# A nanobody against a Hydrogenophaga integrase

The target was an integrase from the bacterium Hydrogenophaga, possibly just one domain of it. The binding site was a short loop and the helices around it.

Target sequence: MNLASRQRPHRTPSVKDVARIRSQLEHSISDCPSDAAQRLRKKIAQTRSPQELWLLRNDAYQLISQQHDQSVAADRINRLIRFFEGWLDPKQLVRIK

Starting nanobody: EVQLVESGGGLVQPGGSLRLSCTASGMTFTINLAGWYRQAPGNQRELAATISIFGDIKYADSVKGRFTISRDKNTVYLQMNSLKPEDTAVYYCHLFVRLSPYNFPSYWGQGTQVTVSS

Folding the sequences together gives this model.
Amino acid sequence: MNLASRQRPHRTPSVKDVARIRSQLEHSISDCPSDAAQRLRKKIAQTRSPQELWLLRNDAYQLISQQHDQSVAADRINRLIRFFEGWLDPKQLVRIK
Amino acid sequence: EVQLVESGGGLVQPGGSLRLSCTASGMTFTINLAGWYRQAPGNQRELAATISIFGDIKYADSVKGRFTISRDKNTVYLQMNSLKPEDTAVYYCHLFVRLSPYNFPSYWGQGTQVTVSS
């Protein structure tokens, strides 16, 4: 009996999967008019990895906090978590308090 | 290619009301953040109110309860009630828009004078 045939299919994110994540992160800063926000938009557009997109949420948090406040920023960033589930280790997907 | 038309300024007595309008037209775009800023002589330009595409609204403490920002499609309004002499300023519309996935310009109006005087 070949035990290898019992393994679940390996799954890498498709272009559409990454685009969905990218779109959600871009949306979170869509009302941030600063030059720093424009630089982050360009960086998000060029990013093709869920791990790298997750790291960029810290920059998004700062921009949203500056435009609004920390409560709005935390809410928007925490709403992103579900789009990363399944692509990253669950231990990495920590909420902002 | 986006054009702004501001209106609604003028001279009014203390306690009176004015409604400012800022209409954007031109090619297809969305208004992601809109605001009214004001500048009195000798002062820095200051925020009066903003409204975001998410519905987040912010007012300066000095206008809370008296001013109301709203939007309808490509028009942004500032309803100014209970006007005081301290509200005298040039009021500027500021629109932060998305023209395309990578193009997010800002536009400023030319300004409209609001004068509150006896």

All structures and binding outcomes described here came from computational prediction, and none was measured. Residues are numbered sequentially along each chain, without an antibody numbering scheme.

The target loop ran from S30 through D31 and C32 to P33. In the nanobody's CDR1, N32 hydrogen bonded to the backbone of target S30, and L33 lay against target P33. CDR2 faced target H27, D31, H68 and R76, while CDR3 covered the loop and reached target R41 and A45. Mutations always refer to the nanobody, and each step was compared with the template, the best design up to that point.

## CDR3 over the target loop

Step 1 was F96S, replacing a ring that rested on target D31, C32 and P33. It was predicted to be highly damaging. The serine only grazed target P33, and although nanobody F104 gained contact with target S30, a small polar side chain probably left too much of the loop uncovered.

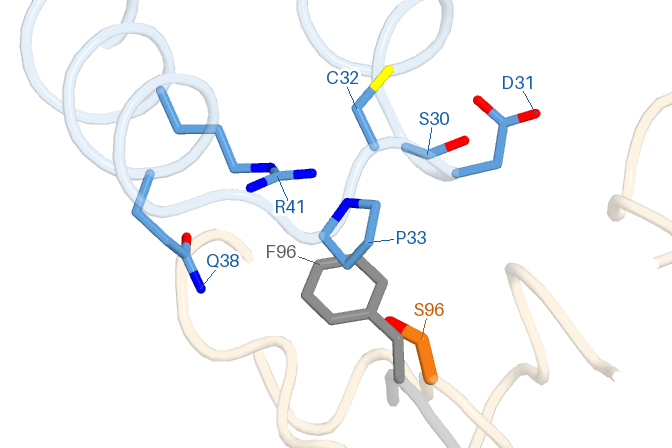
F96S is shown near target D31, C32 and P33, with the old side chain gray, the new one orange and target residues blue. Throughout, dashed lines are the polar contacts of just the one model drawn; the text goes by what most predictions agree on, which may be fewer bonds.

Step 2 changed the same loop-covering phenylalanine with F96L. This was predicted to improve binding, and the variant became the template. Leucine kept all three loop contacts, while nanobody L33 reached target D31 and nanobody Y102 reached target E26 and R41. A smaller hydrophobic group may have let its neighbors settle closer.

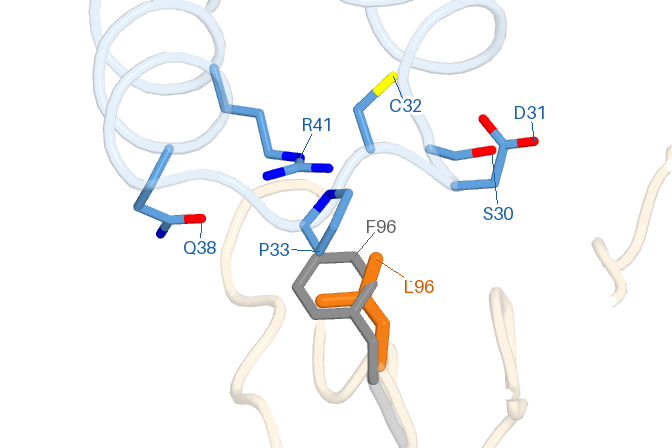
F96L is seen beside target S30, D31, C32 and P33.

## The contacts with target D31 and A45

Step 3, S52N, altered a CDR2 serine that lay against target D31 and hydrogen bonded to it. Binding was predicted to be severely impaired. The model found no reliable placement for the nanobody. Asparagine can also donate hydrogen bonds, so its size or geometry was the likelier problem.

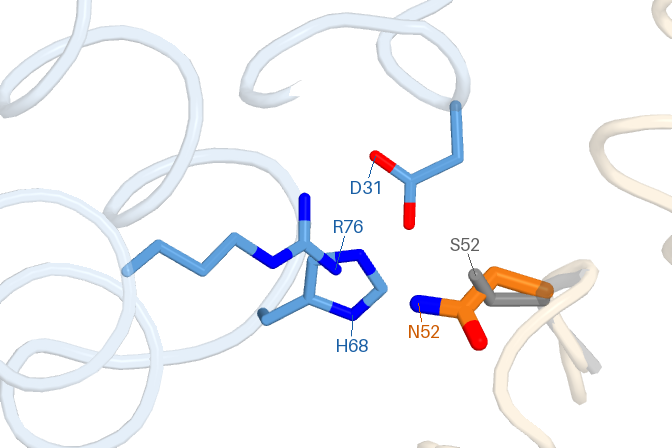
S52N, overlaid on the earlier design's pose, appears with target D31, H68 and R76.

Step 4 combined S52A+Y102W+S106D. Nanobody S52 bonded to target D31, Y102 touched target E26, R41 and A45 and bonded through its backbone to target Q38, and S106 brushed target P33. The combination was predicted to be very damaging. Tryptophan added contact with target I44, but both hydrogen bonds disappeared, the aspartate found no steady partner, and nanobody L33 left target D31. The lost bonds may have mattered, though no single mutation could be blamed.

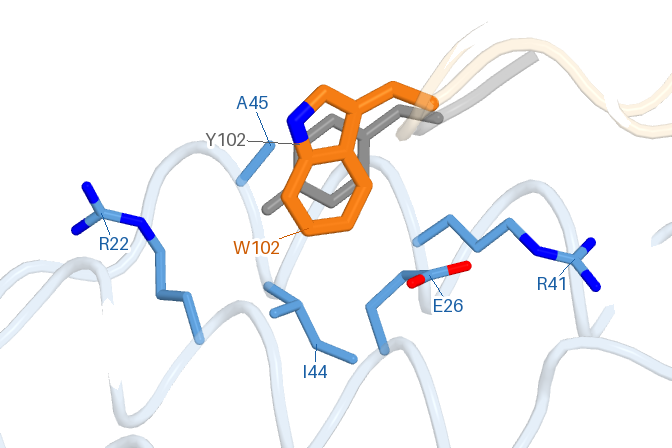
Y102W is drawn with target E26, R41, I44 and A45.

In step 5, N32L+L96R changed the nanobody residue bonded to the backbone of target S30 and the leucine covering target D31 to P33. The pair was predicted to impair binding greatly. No dependable pose emerged. Removing a hydrogen-bonding amide or putting a charge into a hydrophobic contact could each have been responsible.

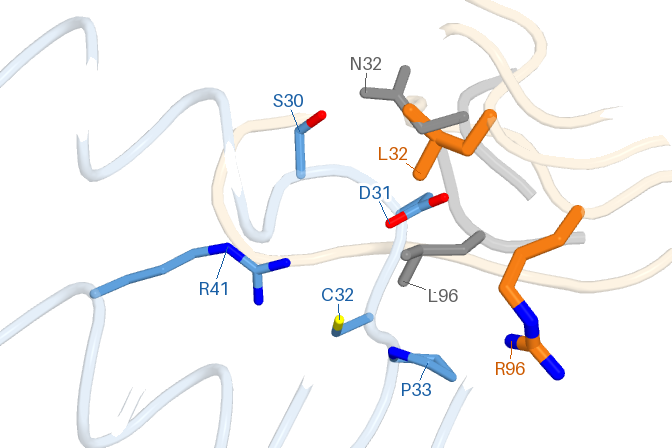
N32L and L96R are shown with target S30, D31, C32 and P33.

Step 6 was Y102Q, replacing the tyrosine spread across target E26, R41 and A45. It was predicted to be tolerated, with essentially no change, and the template stayed. Glutamine kept the contact with target A45 and hydrogen bonded to target E26, while nanobody K58 lost a bond to the backbone of target Q67. Gains and losses apparently balanced, suggesting that a ring was dispensable here.

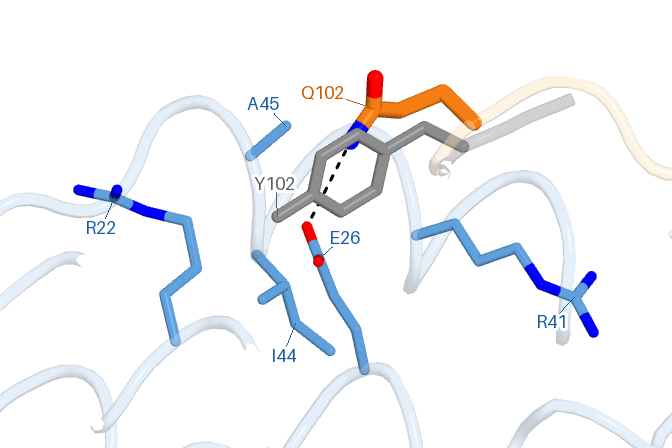
Y102Q appears next to target E26, R41 and A45.

Step 7 returned to the serine bonded to target D31, with S52H. The mutation was predicted to be strongly damaging. The complex had no credible pose, consistent with a space too tight for a larger side chain.

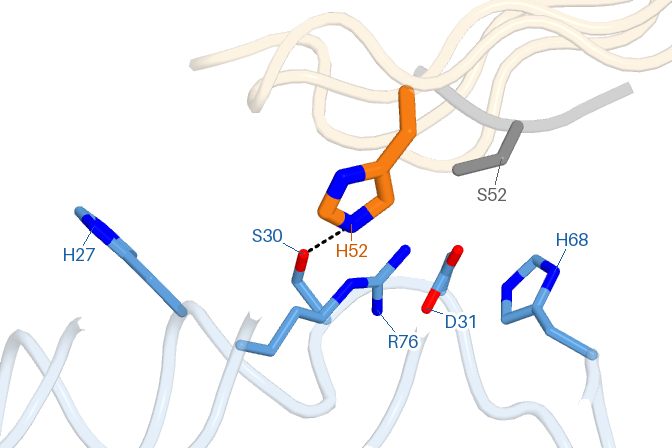
S52H is pictured among target H27, D31, H68 and R76.

## The CDR2 and CDR3 flanks

Step 8, F54D, replaced a CDR2 ring lying on target H27, D31 and R76. It was predicted to impair binding sharply. The nanobody adopted a different pose, in which the aspartate had no lasting target contact. Although target R76 offered an opposite charge, the mutation removed a broad packing surface and risked repulsion from target D31.

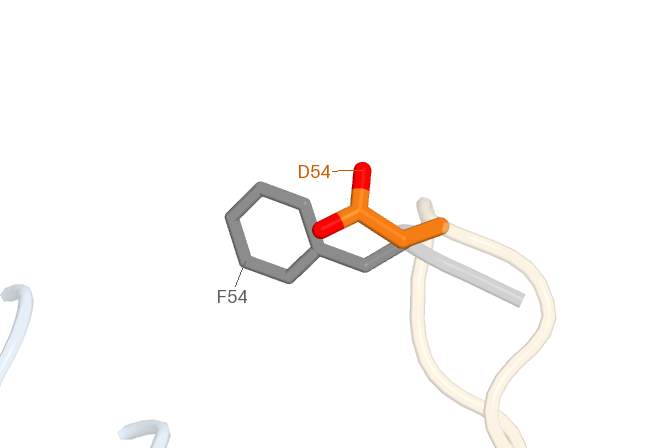
F54D is shown with the old binder laid onto the new pose, where no target residue is close enough to draw.

Step 9 paired Y102Q+S106N, changing the tyrosine on target E26, R41 and A45 and the serine at the edge of target P33. The pair was predicted to be advantageous and became the template. Glutamine touched target A45, asparagine hydrogen bonded to the backbone of target P33, and nanobody H94 also met that proline. Since Y102Q alone had been neutral, the gain probably came from the asparagine's longer reach, at least alongside Q102.

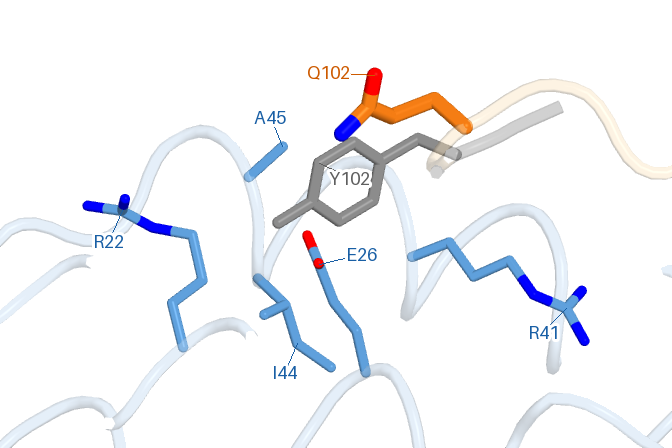
Y102Q is drawn near target E26, R41 and A45.

Step 10 introduced S52E+Q102L+F104H. Nanobody S52 bonded to target D31, Q102 touched target A45, and F104 lay on target S30 and R41 with a backbone bond to target Q38. Together these were predicted to be severely damaging. The model could not place the nanobody with confidence. A larger, acidic residue beside target D31 was a plausible cause, but its effect was not isolated.

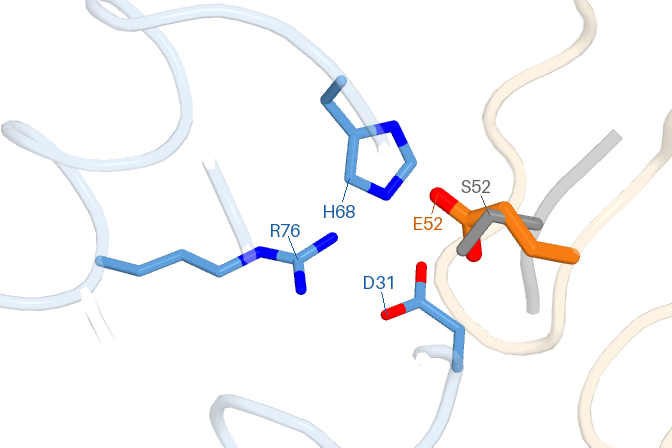
S52E is seen with target D31, H68 and R76.

Step 11 was K58L, at a CDR2 lysine that only skimmed target Q66, Q67 and H68. Binding was predicted to be heavily impaired. The pose shifted, bringing the leucine onto target H27, and nanobody D56 lost target V72. The lysine's light contacts did not account for so large an effect.

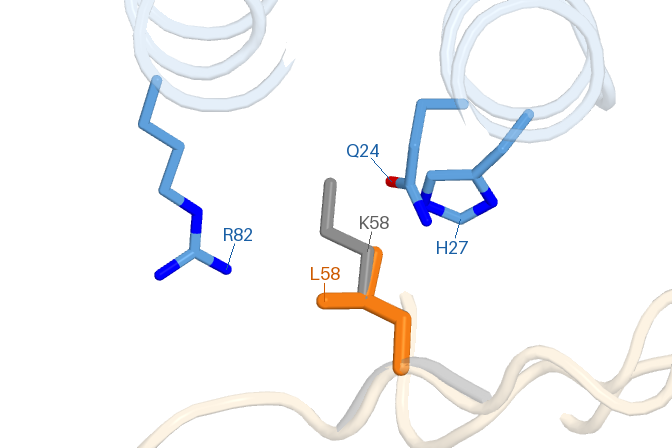
K58L, with the old binder laid onto the new pose, appears near target Q24, H27 and R82.

Step 12 brought together F54L+D56E+F104Y. Nanobody F54 covered target H27, D31 and R76. Its neighbor D56 touched target V72 and formed a salt bridge with target R76, but sat near the like charge of target D31. Nanobody F104 rested on target S30 and R41. The set was predicted to improve binding and was carried forward as the template.

Leucine preserved the old ring's contacts. Glutamate lay on target H68 and V72, with neither the salt bridge nor the close like charge. Tyrosine kept the phenylalanine's contacts and added a hydrogen bond to target E26, which also gained a salt bridge from nanobody R98 and packing from nanobody P101. Nanobody H94 left target P33. The new network and the relief of repulsion may both have helped, but the credit could not be divided.

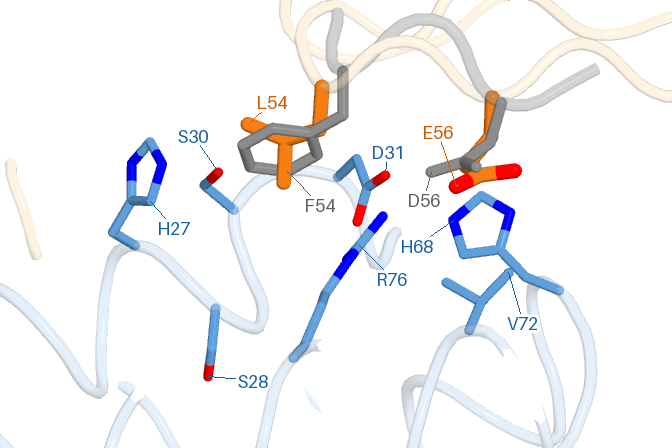
F54L and D56E are shown with target H27, D31, H68, V72 and R76.

In step 13, L54T+Y104H replaced the leucine on target H27, D31 and R76 and the tyrosine that bonded to target E26 and covered target S30 and R41. This was predicted to be highly damaging. Threonine hydrogen bonded to target R76 and histidine to target R41. However, the leucine's packing was gone, and nanobody positions 101 and 104 both lost target E26. The new polar contacts apparently could not compensate.

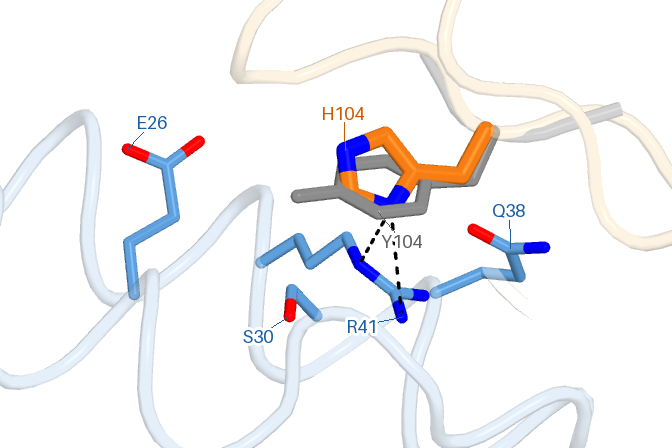
Y104H is pictured beside target E26, S30, Q38 and R41.

Step 14 was L33Q+Y104M, changing the CDR1 leucine on target D31 and P33 and that same tyrosine on target E26, S30 and R41. The pair was predicted to impair binding greatly. In a shifted pose, glutamine bonded to the backbone of target D31 but left target P33, while methionine lost target E26 and S30. Nanobody L54 also lost target H27, and P101 lost target E26. Either mutation could have loosened the hold on the loop.

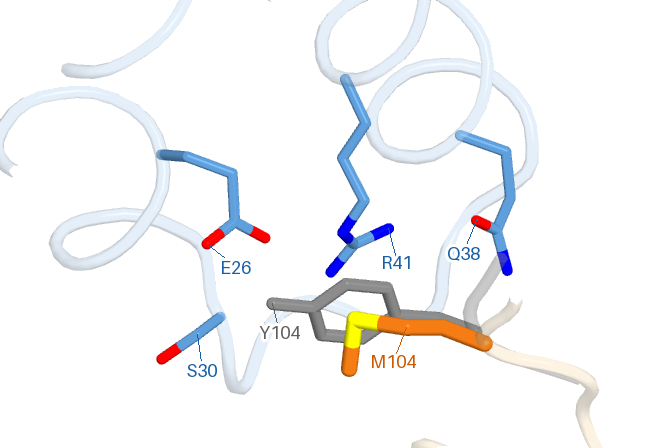
Y104M is drawn with target E26, S30, Q38 and R41.

## Around the target loop and target E26

Step 15 applied S52H to the current template, where the serine still bonded to target D31. It was predicted to be very damaging. Histidine kept that bond and reached target Q67 and H68, and nanobody K58 also packed against target H68. Yet nanobody L54, E56 and L96 lost target D31, V72 and C32, respectively. The ring seemed to act as a wedge, making its own contacts at its neighbors' expense.

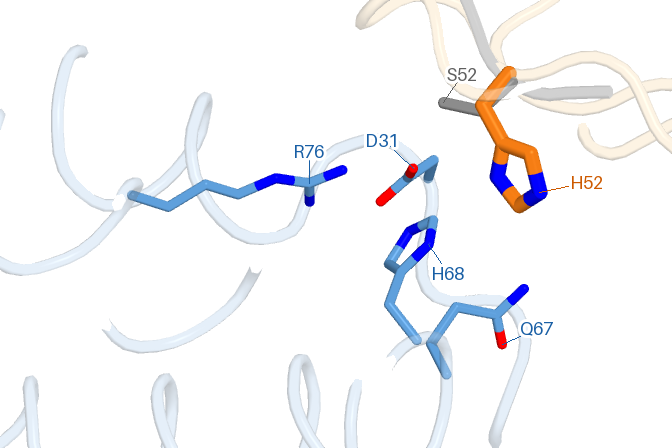
S52H is seen among target D31, Q67, H68 and R76.

Step 16 tried K58L on this template, in which the lysine lightly touched target Q67 and H68. Binding was predicted to be severely impaired. No reliable pose was found. The contacts offered no explanation, although the lysine's charge or its role within the nanobody may have mattered.

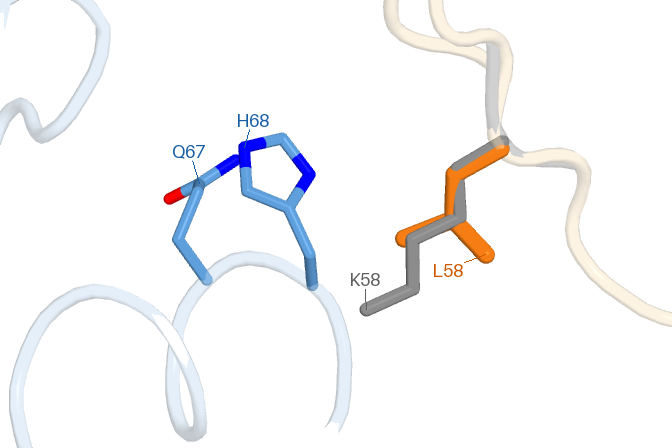
K58L, overlaid on the earlier design's pose, appears with target Q67 and H68.

Step 17 made L96R by itself, replacing the leucine over target D31, C32 and P33. The mutation was predicted to be strongly damaging. The nanobody could not be placed convincingly. Despite the acidic target D31 nearby, a long charged side chain probably suited the cysteine and proline surface poorly.

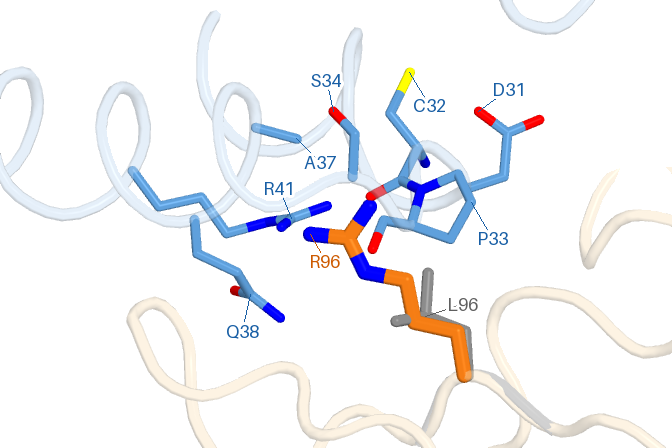
L96R, overlaid on the earlier design's pose, is shown with target D31, C32, P33 and R41.

Step 18, L96F+Y104F+N106S, restored starting residues in place of the leucine on the target loop, the tyrosine bonded to target E26 and the asparagine bonded to target P33. This was predicted to impair binding sharply. The pose became uncertain, perhaps because two hydrogen-bonding groups were removed while bulk returned over the loop.

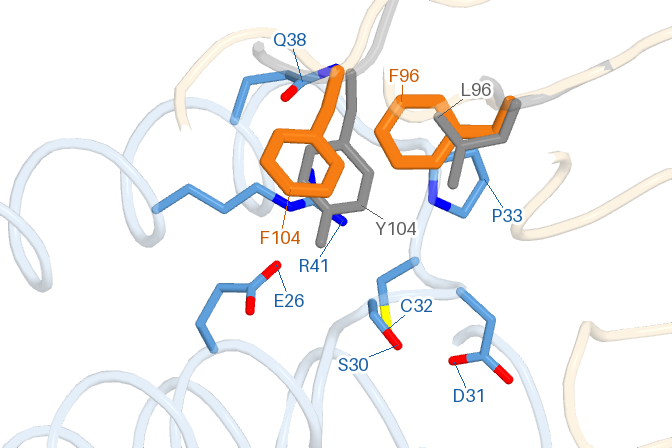
L96F and Y104F, overlaid on the earlier design's pose, are drawn with target E26, S30, D31, P33 and R41.

Step 19 was R98L, at the CDR3 arginine that formed a salt bridge with target E26. It was predicted to be damaging, though less so than the other losses. Leucine made no steady target contact. Nanobody H94 regained target P33, but P101 and Y104 both lost target E26, suggesting that the arginine had organized this group of contacts.

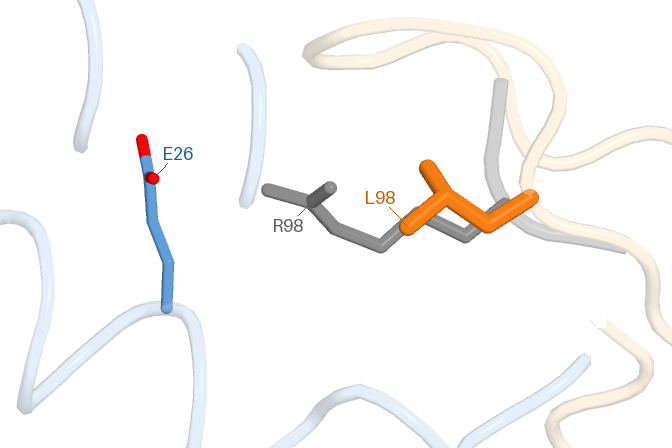
R98L is pictured with target E26.

## The whole interface

The best design was the template from step 12, carrying F54L+D56E+F96L+Y102Q+F104Y+S106N. It had a confidently modelled interface, and its predicted binding was far better than that of the starting nanobody.

Final nanobody: EVQLVESGGGLVQPGGSLRLSCTASGMTFTINLAGWYRQAPGNQRELAATISILGEIKYADSVKGRFTISRDKNTVYLQMNSLKPEDTAVYYCHLLVRLSPQNYPNYWGQGTQVTVSS

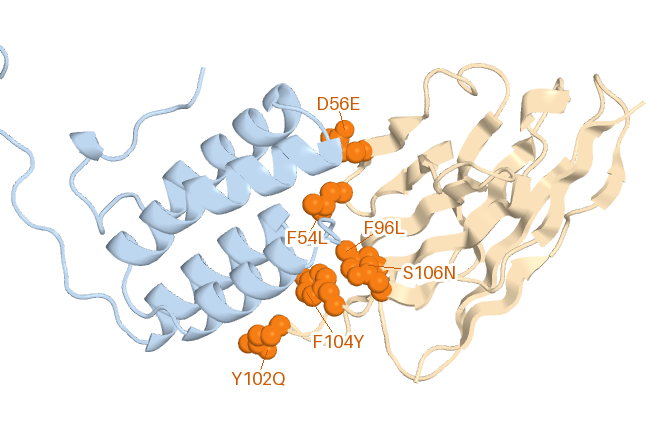
The final complex is shown with the target pale blue, the nanobody pale orange and side chains differing from the start as orange spheres.

The predictions favored a close fit around the target loop from S30 to P33. Nanobody position 52 suited a small hydrogen-bond donor, serine, facing target D31. Position 96 needed a medium-sized hydrophobic side chain, with leucine preferred to phenylalanine, and position 54 suited leucine or phenylalanine across target H27, D31 and R76. Nanobody N32, L33 and N106 completed the hold on the loop, although none was changed alone.

On the flanks, the predictions favored engaging target E26 with a positive charge at nanobody position 98 and a tyrosine at 104, whose ring also covered target S30 and R41. Glutamate at nanobody position 56 fitted against target H68 and V72, and position 102 accepted glutamine or tyrosine.

The changes to avoid, by these predictions, were larger side chains at nanobody position 52, polar or charged ones at 54 and 96, and leucine in place of K58 or R98. New hydrogen bonds tended not to pay when they came at the cost of established packing.